Binder substitutions against a Paenibacillus DUF4280 domain-containing protein

Target sequence: MSESYVVDGAQIHCNYGSDTGRFSVSANRGISIGDKMQGNIQDFHPQTHIPSFGLCRSMHNPVVSSANKGICGKIIPQPCKPSVSMPWLNGKRDVYVDQSPALMSCSTNLCMWCGKISFTTDGQE

Starting minibinder: DKRIETFVVENKKGRQVPVTVVEDFKTGIIEAAFNLSHGPILLRSKKKSFNWVKRYAMMMVLAD

Predicted structure:
């Protein structure tokens, strides 16, 4: 399994999301790979770093569960508003961007609604 | 009108990795080029010092 460093523009996915999204590095860290700022595990804030994944199908999301109350069949998804409160897992050991481990293509996070957030590209293309 | 430094770093697997660091005084951009196990890396910085970028490149190689 190939591990690579994640930069601004990496493609990012949630297993309950309808769409992939674009990971963003908002801080000027002063270090880039190519022309793209390098991310670290602290880049986990919704809107700033983690995008909406379109629509959410997680029944743990109260907006989703409310919209599907009393309905049988396929889940009616609701707008994704990621809720992430923890730094990324599986940052690069011993490589620090602004004193936090560098973000890796294998790094993951968890939305409060139980969605697993992961990278599909590292953004270096 | 550049500062150029080339050195070799041994990664944790014993592989000798050459690193080239270049500062372009006209632009103020510092670049470091080297190969990691997953492919070539071109670090680029305008805000960090030459020595900072050198150390960062070494850190990435040492951790590879």
């Amino acid at each position: 399994m190939s591990e690579s460093y994640v930069v601004d523009g990496a493609q990012i996915h949630c297993n309950y999301g309808s769409d992939t999204g674009r990971f963003s590095v908002s801080a000027n860290r002063g270090i880039s790979i190519g022309d793209k700022m390098q991310g670290n595990i602290q880049d986990f804030h919704p809107q700033t770093h983690i995008p909406s994944f379109g629509l959410c199908r997680s029944m743990h999301n109260p907006v989703v569960s409310s919209a599907n109350k009393g309905i049988c069949g396929k889940i009616i998804p609701q707008p994704c508003k990621p809720s992430v409160s923890m730094p990324w897992l599986n940052g690069k050991r011993d490589v620090y961007v602004d004193q936090s481990p560098a973000l890796m293509s294998c790094s993951t996070n968890l939305c409060m609604w139980c969605g697993k957030i992961s990278f599909t590209t590292d953004g270096q293309e | 009108d550049k500062r150029i430094e080339t050195f070799v770093v041994e990664n944790k697997k014993g592989r000798q990795v050459p690193v080239t660091v270049v500062e372009d005084f006209k632009t103020g951009i510092i670049e470091a080029a080297f190969n990691l196990s997953h492919g070539p890396i071109l670090l680029r910085s305008k805000k960090k010092s030459f020595n900072w970028v050198k150390r960062y490149a070494m850190m990435m190689v040492l951790a590879d």

All structures and outcomes described here were predicted computationally and have not been verified by experiment.

1. W52->E + V61->A scored below the starting design. In the binder's helix, W52 had packed against target I31, whereas glutamate made no steady contact. Position 61 lay away from the target with either residue. Losing a large aromatic group beside a hydrophobic residue was the likelier cost, and the starting design was kept.

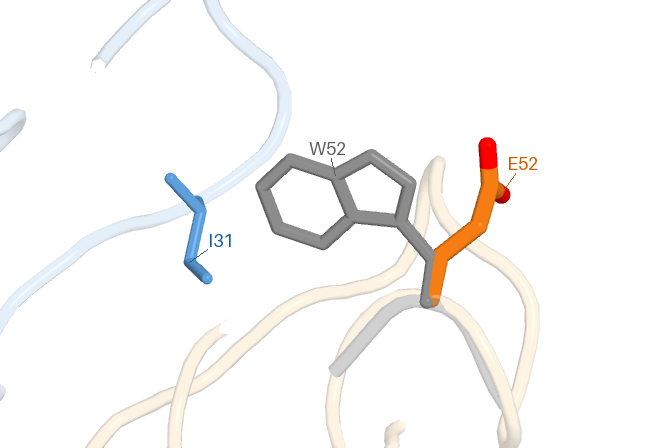
W52->E beside target I31, with the old side chain in gray, the new one in orange and target residues in blue. These views use one predicted model apiece and draw its polar contacts as dashes; the text goes by what most predictions agree on, which may be fewer bonds.

2. With L43->F + K48->L, predicted binding was greatly reduced. L43, on the binder's fourth strand, had rested against target I31, and loop residue K48 against target G30. The mutant could not be placed reliably on the target. A crowding ring or the loss of a charged loop residue could have been responsible.

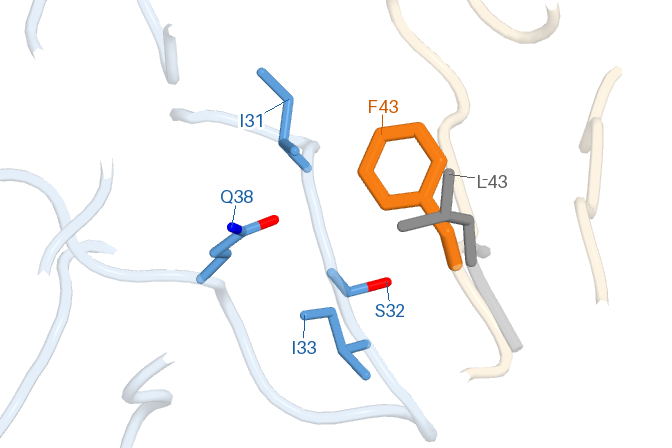
L43->F with target I31, S32, I33 and Q38.

3. Y56->H + V61->A improved predicted binding. In the helix, Y56 had packed against target I31, Q38 and V95 and hydrogen-bonded to Q38. Histidine kept the I31 contact and the Q38 bond, reached V97, and added a hydrogen bond to the target's Y96 backbone. Binder K48 also gained a salt bridge to target D98. A compact polar ring seemed to suit this partly polar site, although A61, which made no contact, could have helped indirectly. Both substitutions were carried forward.

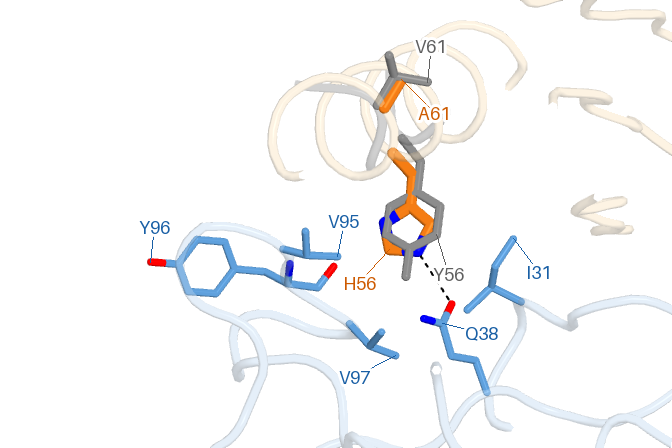
Y56->H + V61->A, with target I31, Q38, V95, Y96 and V97.

4. H38->A + M60->A scored far below the best design so far. The binder's loop residue H38 had lain against target S4, and its helix residue M60 against target Y5 and V95. With both cut back to methyl groups, no dependable binding mode was found. Lost packing was a plausible cause, but the two effects could not be separated.

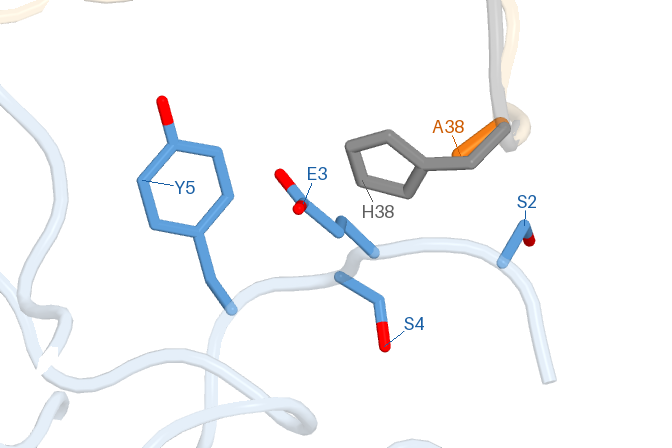
H38->A near target S2, E3, S4 and Y5, with the mutant laid onto the earlier design's pose.

5. M59->E scored above the best design so far. This helix methionine had packed against target V95 and Y96. Glutamate still packed against V95 and formed a hydrogen bond to the Y96 backbone. A carboxylate can accept a bond from an exposed backbone amide, which may have contributed to the gain. This mutant became the best design so far.

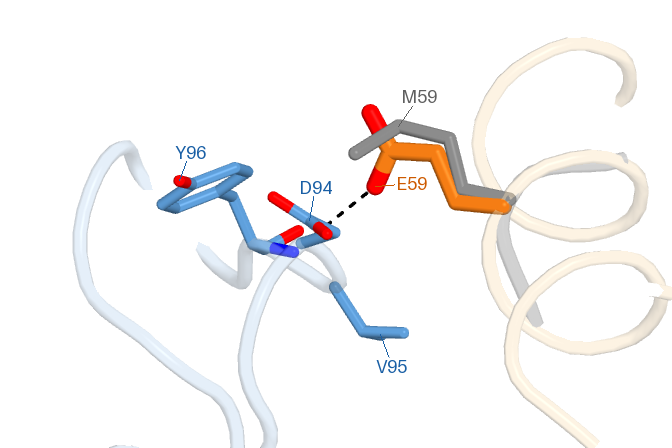
M59->E beside target D94, V95 and Y96.

6. M60->L sharply reduced predicted binding. Leucine packed against target Y5 and V95 just as methionine had, so the contacts did not explain the drop. Possibly the branched side chain fitted less well than the longer, more flexible methionine.

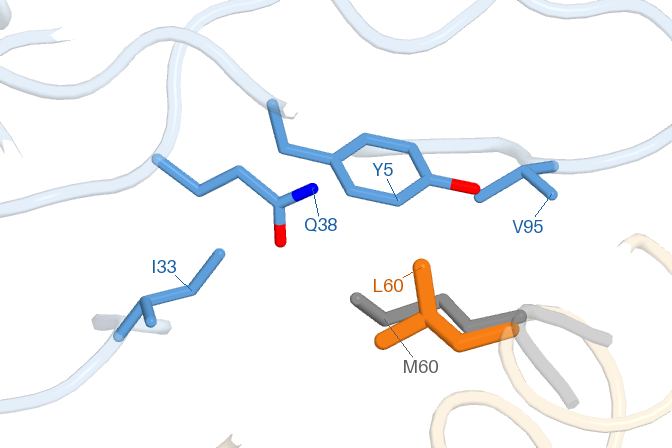
M60->L with target Y5, I33, Q38 and V95.

7. M60->R also scored far below the best design so far. Methionine's packing against target Y5 and V95 gave way to an uncertain placement of the whole binder. Arginine is long and flexible too, but its charge probably suited this hydrophobic patch poorly. Together with the leucine result, this suggested that both shape and nonpolar character mattered.

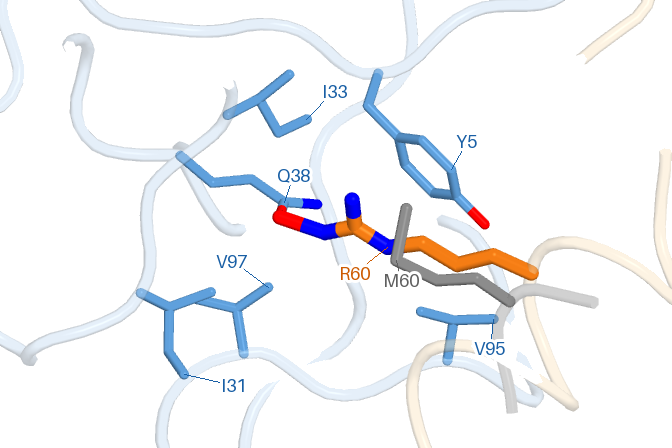
M60->R among target Y5, I31, I33, Q38, V95 and V97.

8. For S45->N, predicted binding was heavily reduced. On the fourth strand, serine had hydrogen-bonded to the backbone of target G30, while asparagine only grazed G30 and I31. Binder K48 lost its packing on G30, and binder H38 its packing on target Y5. Serine's short hydroxyl apparently fitted a close approach to the backbone that a larger amide could not reproduce.

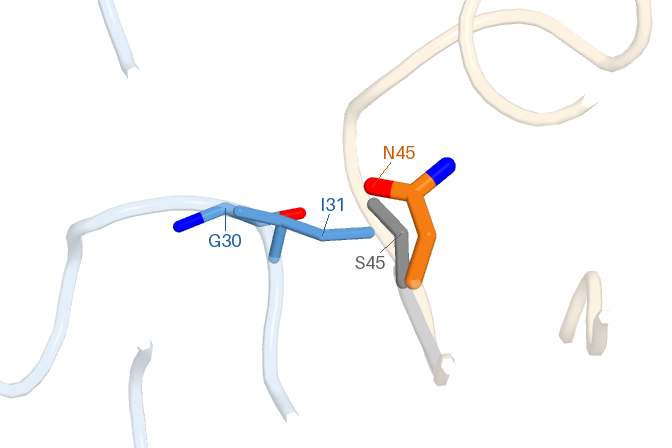
S45->N next to target G30 and I31.

9. L42->P + A63->I scored far below the best design so far. Both original residues had bonded through their backbones, strand residue L42 to target G34 and helix residue A63 to target K92. The mutant had no convincing position on the target. Proline lacks an amide hydrogen and disrupts strand pairing, making it the stronger suspect, though the beta-branched isoleucine was not tested alone.

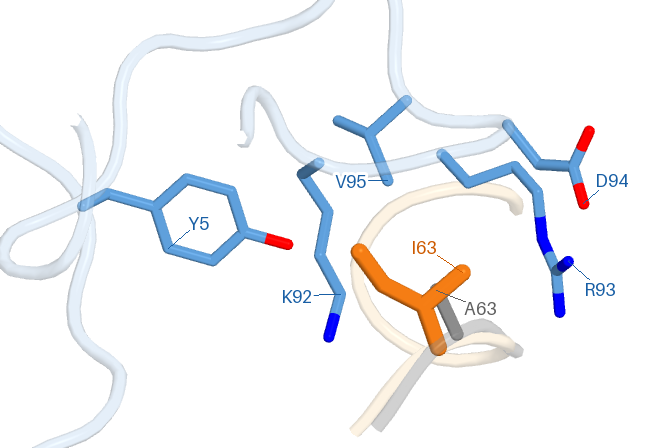
A63->I near target Y5, K92, R93, D94 and V95, with the mutant laid onto the earlier design's pose.

10. E59->K + A63->Y left predicted binding essentially unchanged. Lysine gave up glutamate's bond to target Y96 and only brushed D94 and V95. Tyrosine kept the backbone bond to target K92 and added packing on D94 and V95, while binder K12 lost its salt bridge to D94. Either gains offset losses or these contacts mattered little. Neither substitution was kept.

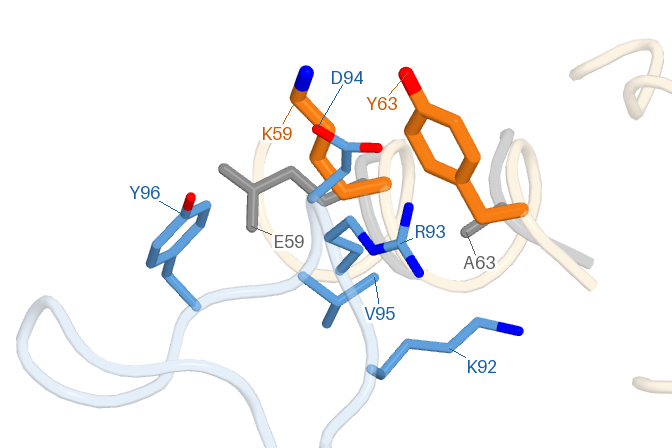
A63->Y + E59->K with target K92, R93, D94, V95 and Y96.

11. R44->L + E59->L greatly reduced predicted binding. On the fourth strand, R44 had paired with the backbone of target S32 and formed a salt bridge to D35. Leucine kept the pairing and packed on target G34, but lost the bridge and a second bond to S32. L59 lost the bond to target Y96 and made only marginal contact with D94 and V95. Removing the charge opposite D35 was a likely contributor.

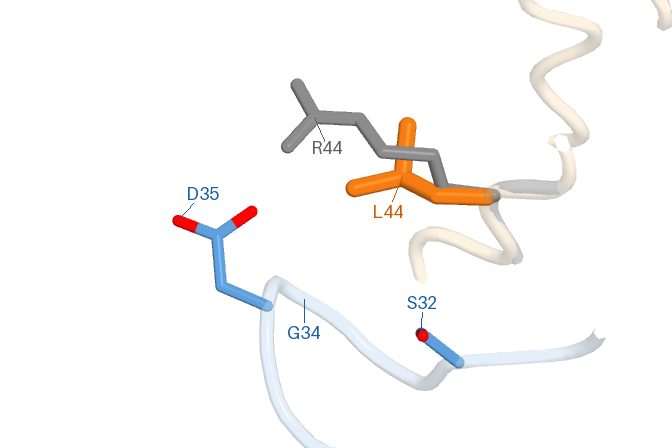
R44->L with target S32, G34 and D35.

12. H56->N scored far below the best design so far. Histidine's packing on target I31 and its bonds to Q38 and the Y96 backbone all disappeared, leaving asparagine just within reach of V95 and Y96. Binder L43, R44 and K48 each lost a contact as well. Polarity alone seemed insufficient here, probably because a ring's reach and packing surface were also needed.

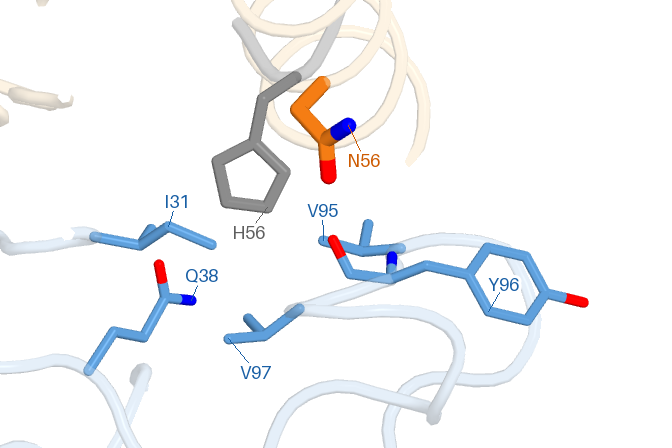
H56->N among target I31, Q38, V95, Y96 and V97.

13. Predicted binding was severely reduced by L43->Y + W52->K. Both original side chains had packed against target I31, and without them no reliable complex emerged. Mutants 1 and 2 had similarly placed a charge at 52 or a ring at 43. All three results suggested that I31 favored the original hydrophobic pair, although none isolated either position.

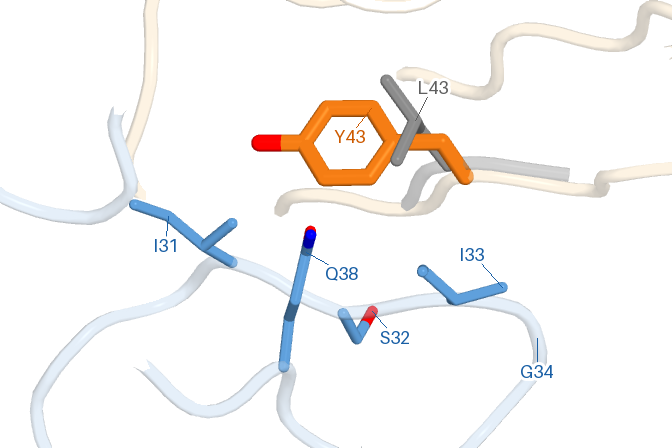
L43->Y with target I31, S32, I33, G34 and Q38.

14. R44->K + E59->L scored below the best design so far. Lysine preserved both bonds to target S32 and the salt bridge to D35, and also packed on G34, while L59 again lacked the bond to target Y96. The drop was smaller than in mutant 11, which differed only at 44, supporting a positive charge there. The remaining deficit could have come from either substitution.

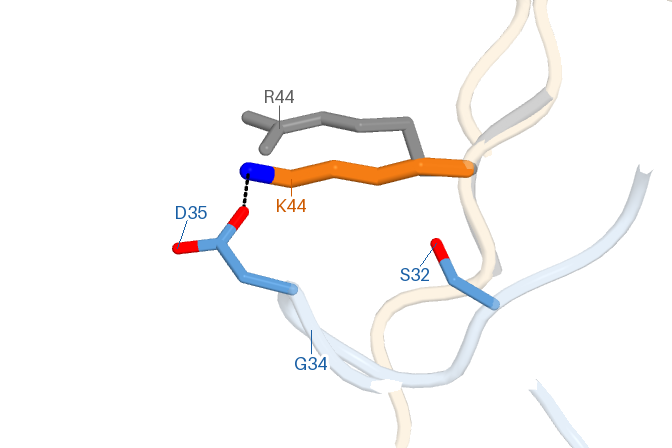
R44->K with target S32, G34 and D35.

15. A33->S + E59->M scored about level with the best design so far. Binder position 33, on the third strand, had no steady target contact before or after. The restored methionine packed on target D94 in place of glutamate's contacts with V95 and Y96. Unless serine compensated indirectly, glutamate's advantage was less secure than mutant 5 had suggested. E59 was retained.

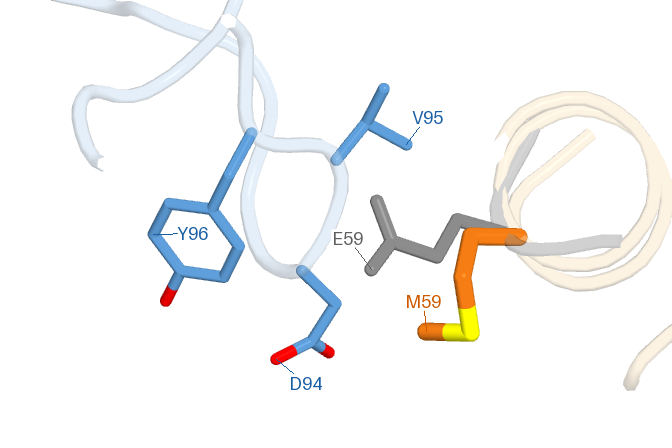
E59->M beside target D94, V95 and Y96.

16. With L42->V + E59->R, predicted binding was largely unchanged. Valine, which favors strands, kept the backbone bond to target G34, consistent with position 42 acting through its main chain. Arginine lost the bond to target Y96 and only skimmed D94, V95 and Y96, again suggesting that this bond was dispensable. The pair was not adopted.

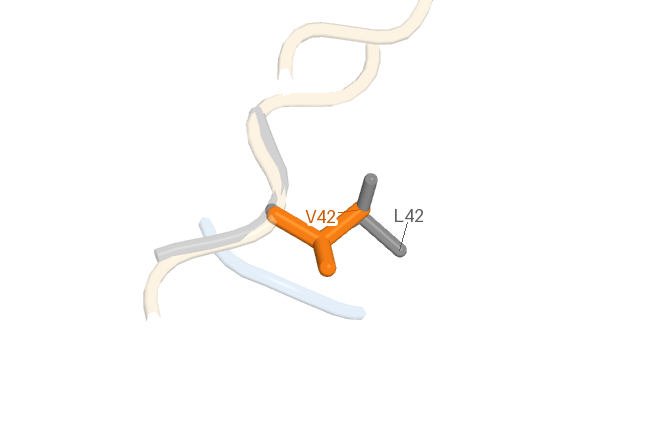
L42->V, with no target residue close enough to be drawn.

17. R44->A + H56->F scored far below the best design so far. Alanine kept the backbone bonds to target S32 but lost the D35 salt bridge. Phenylalanine packed against target I31, Q38, V95 and V97, yet its ring could not hydrogen-bond to Q38 or Y96. Binder E59 also lost its contacts. Broader packing apparently failed to replace the polar interactions, though each substitution's share was unknown.

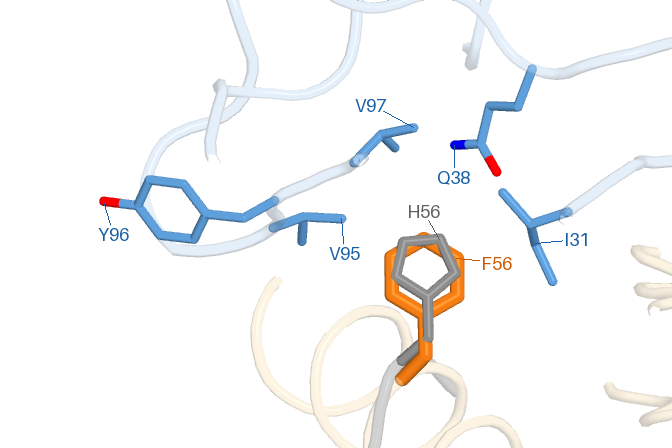
H56->F among target I31, Q38, V95, Y96 and V97.

18. I41->M made no clear difference to predicted binding. At this position on the fourth strand, methionine packed on target I33 as isoleucine had, although binder L43 lost its contact with target I31. The site seemed to accept either hydrophobic shape, and isoleucine was kept.

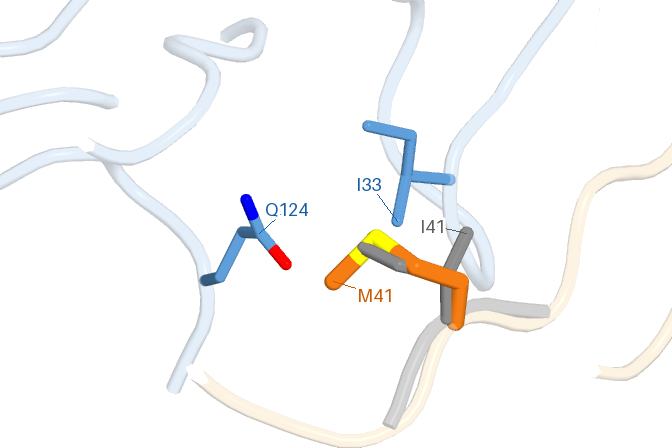
I41->M with target I33 and Q124.

The best design overall was mutant 5, carrying Y56->H + M59->E + V61->A. It scored far above the starting design, and its interface was predicted with confidence.

Final minibinder: DKRIETFVVENKKGRQVPVTVVEDFKTGIIEAAFNLSHGPILLRSKKKSFNWVKRHAMEMALAD

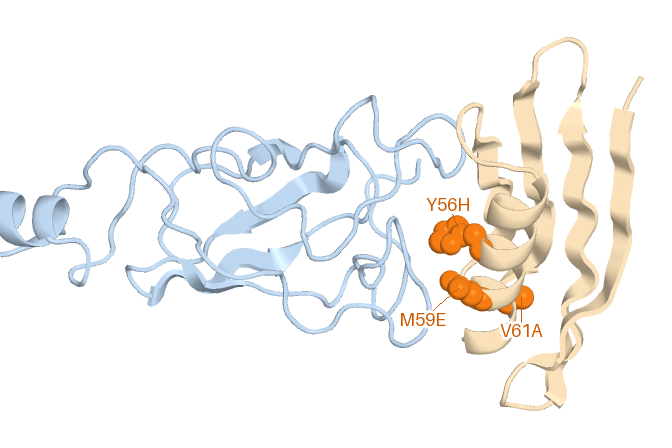
The final complex, with the target in pale blue, the binder in pale orange and side chains that differ from the start as orange spheres.

The predictions favored a binder strand paired with the target's backbone at S32 and G34. Along that strand, they favored isoleucine or methionine at 41 against target I33, leucine or valine at 42, a positive residue at 44 facing target D35 (arginine in the best design), and a small serine at 45 for the target's G30 backbone. Target I31 was best covered by binder L43 and W52, with a ring able to hydrogen-bond, preferably histidine, at 56 reaching target Q38 and Y96. Binder M60 against target Y5 and V95 tolerated none of the replacements tried. Positions 59 and 63 appeared more permissive, although both mutants with L59 scored lower.

The clearest changes to avoid, because each alone greatly reduced predicted binding, were asparagine at 45 or 56 and leucine or arginine at 60. On the weaker evidence of paired substitutions, the predictions also disfavored proline at 42, aromatic rings at 43, an uncharged residue at 44, a charge at 52 and phenylalanine at 56.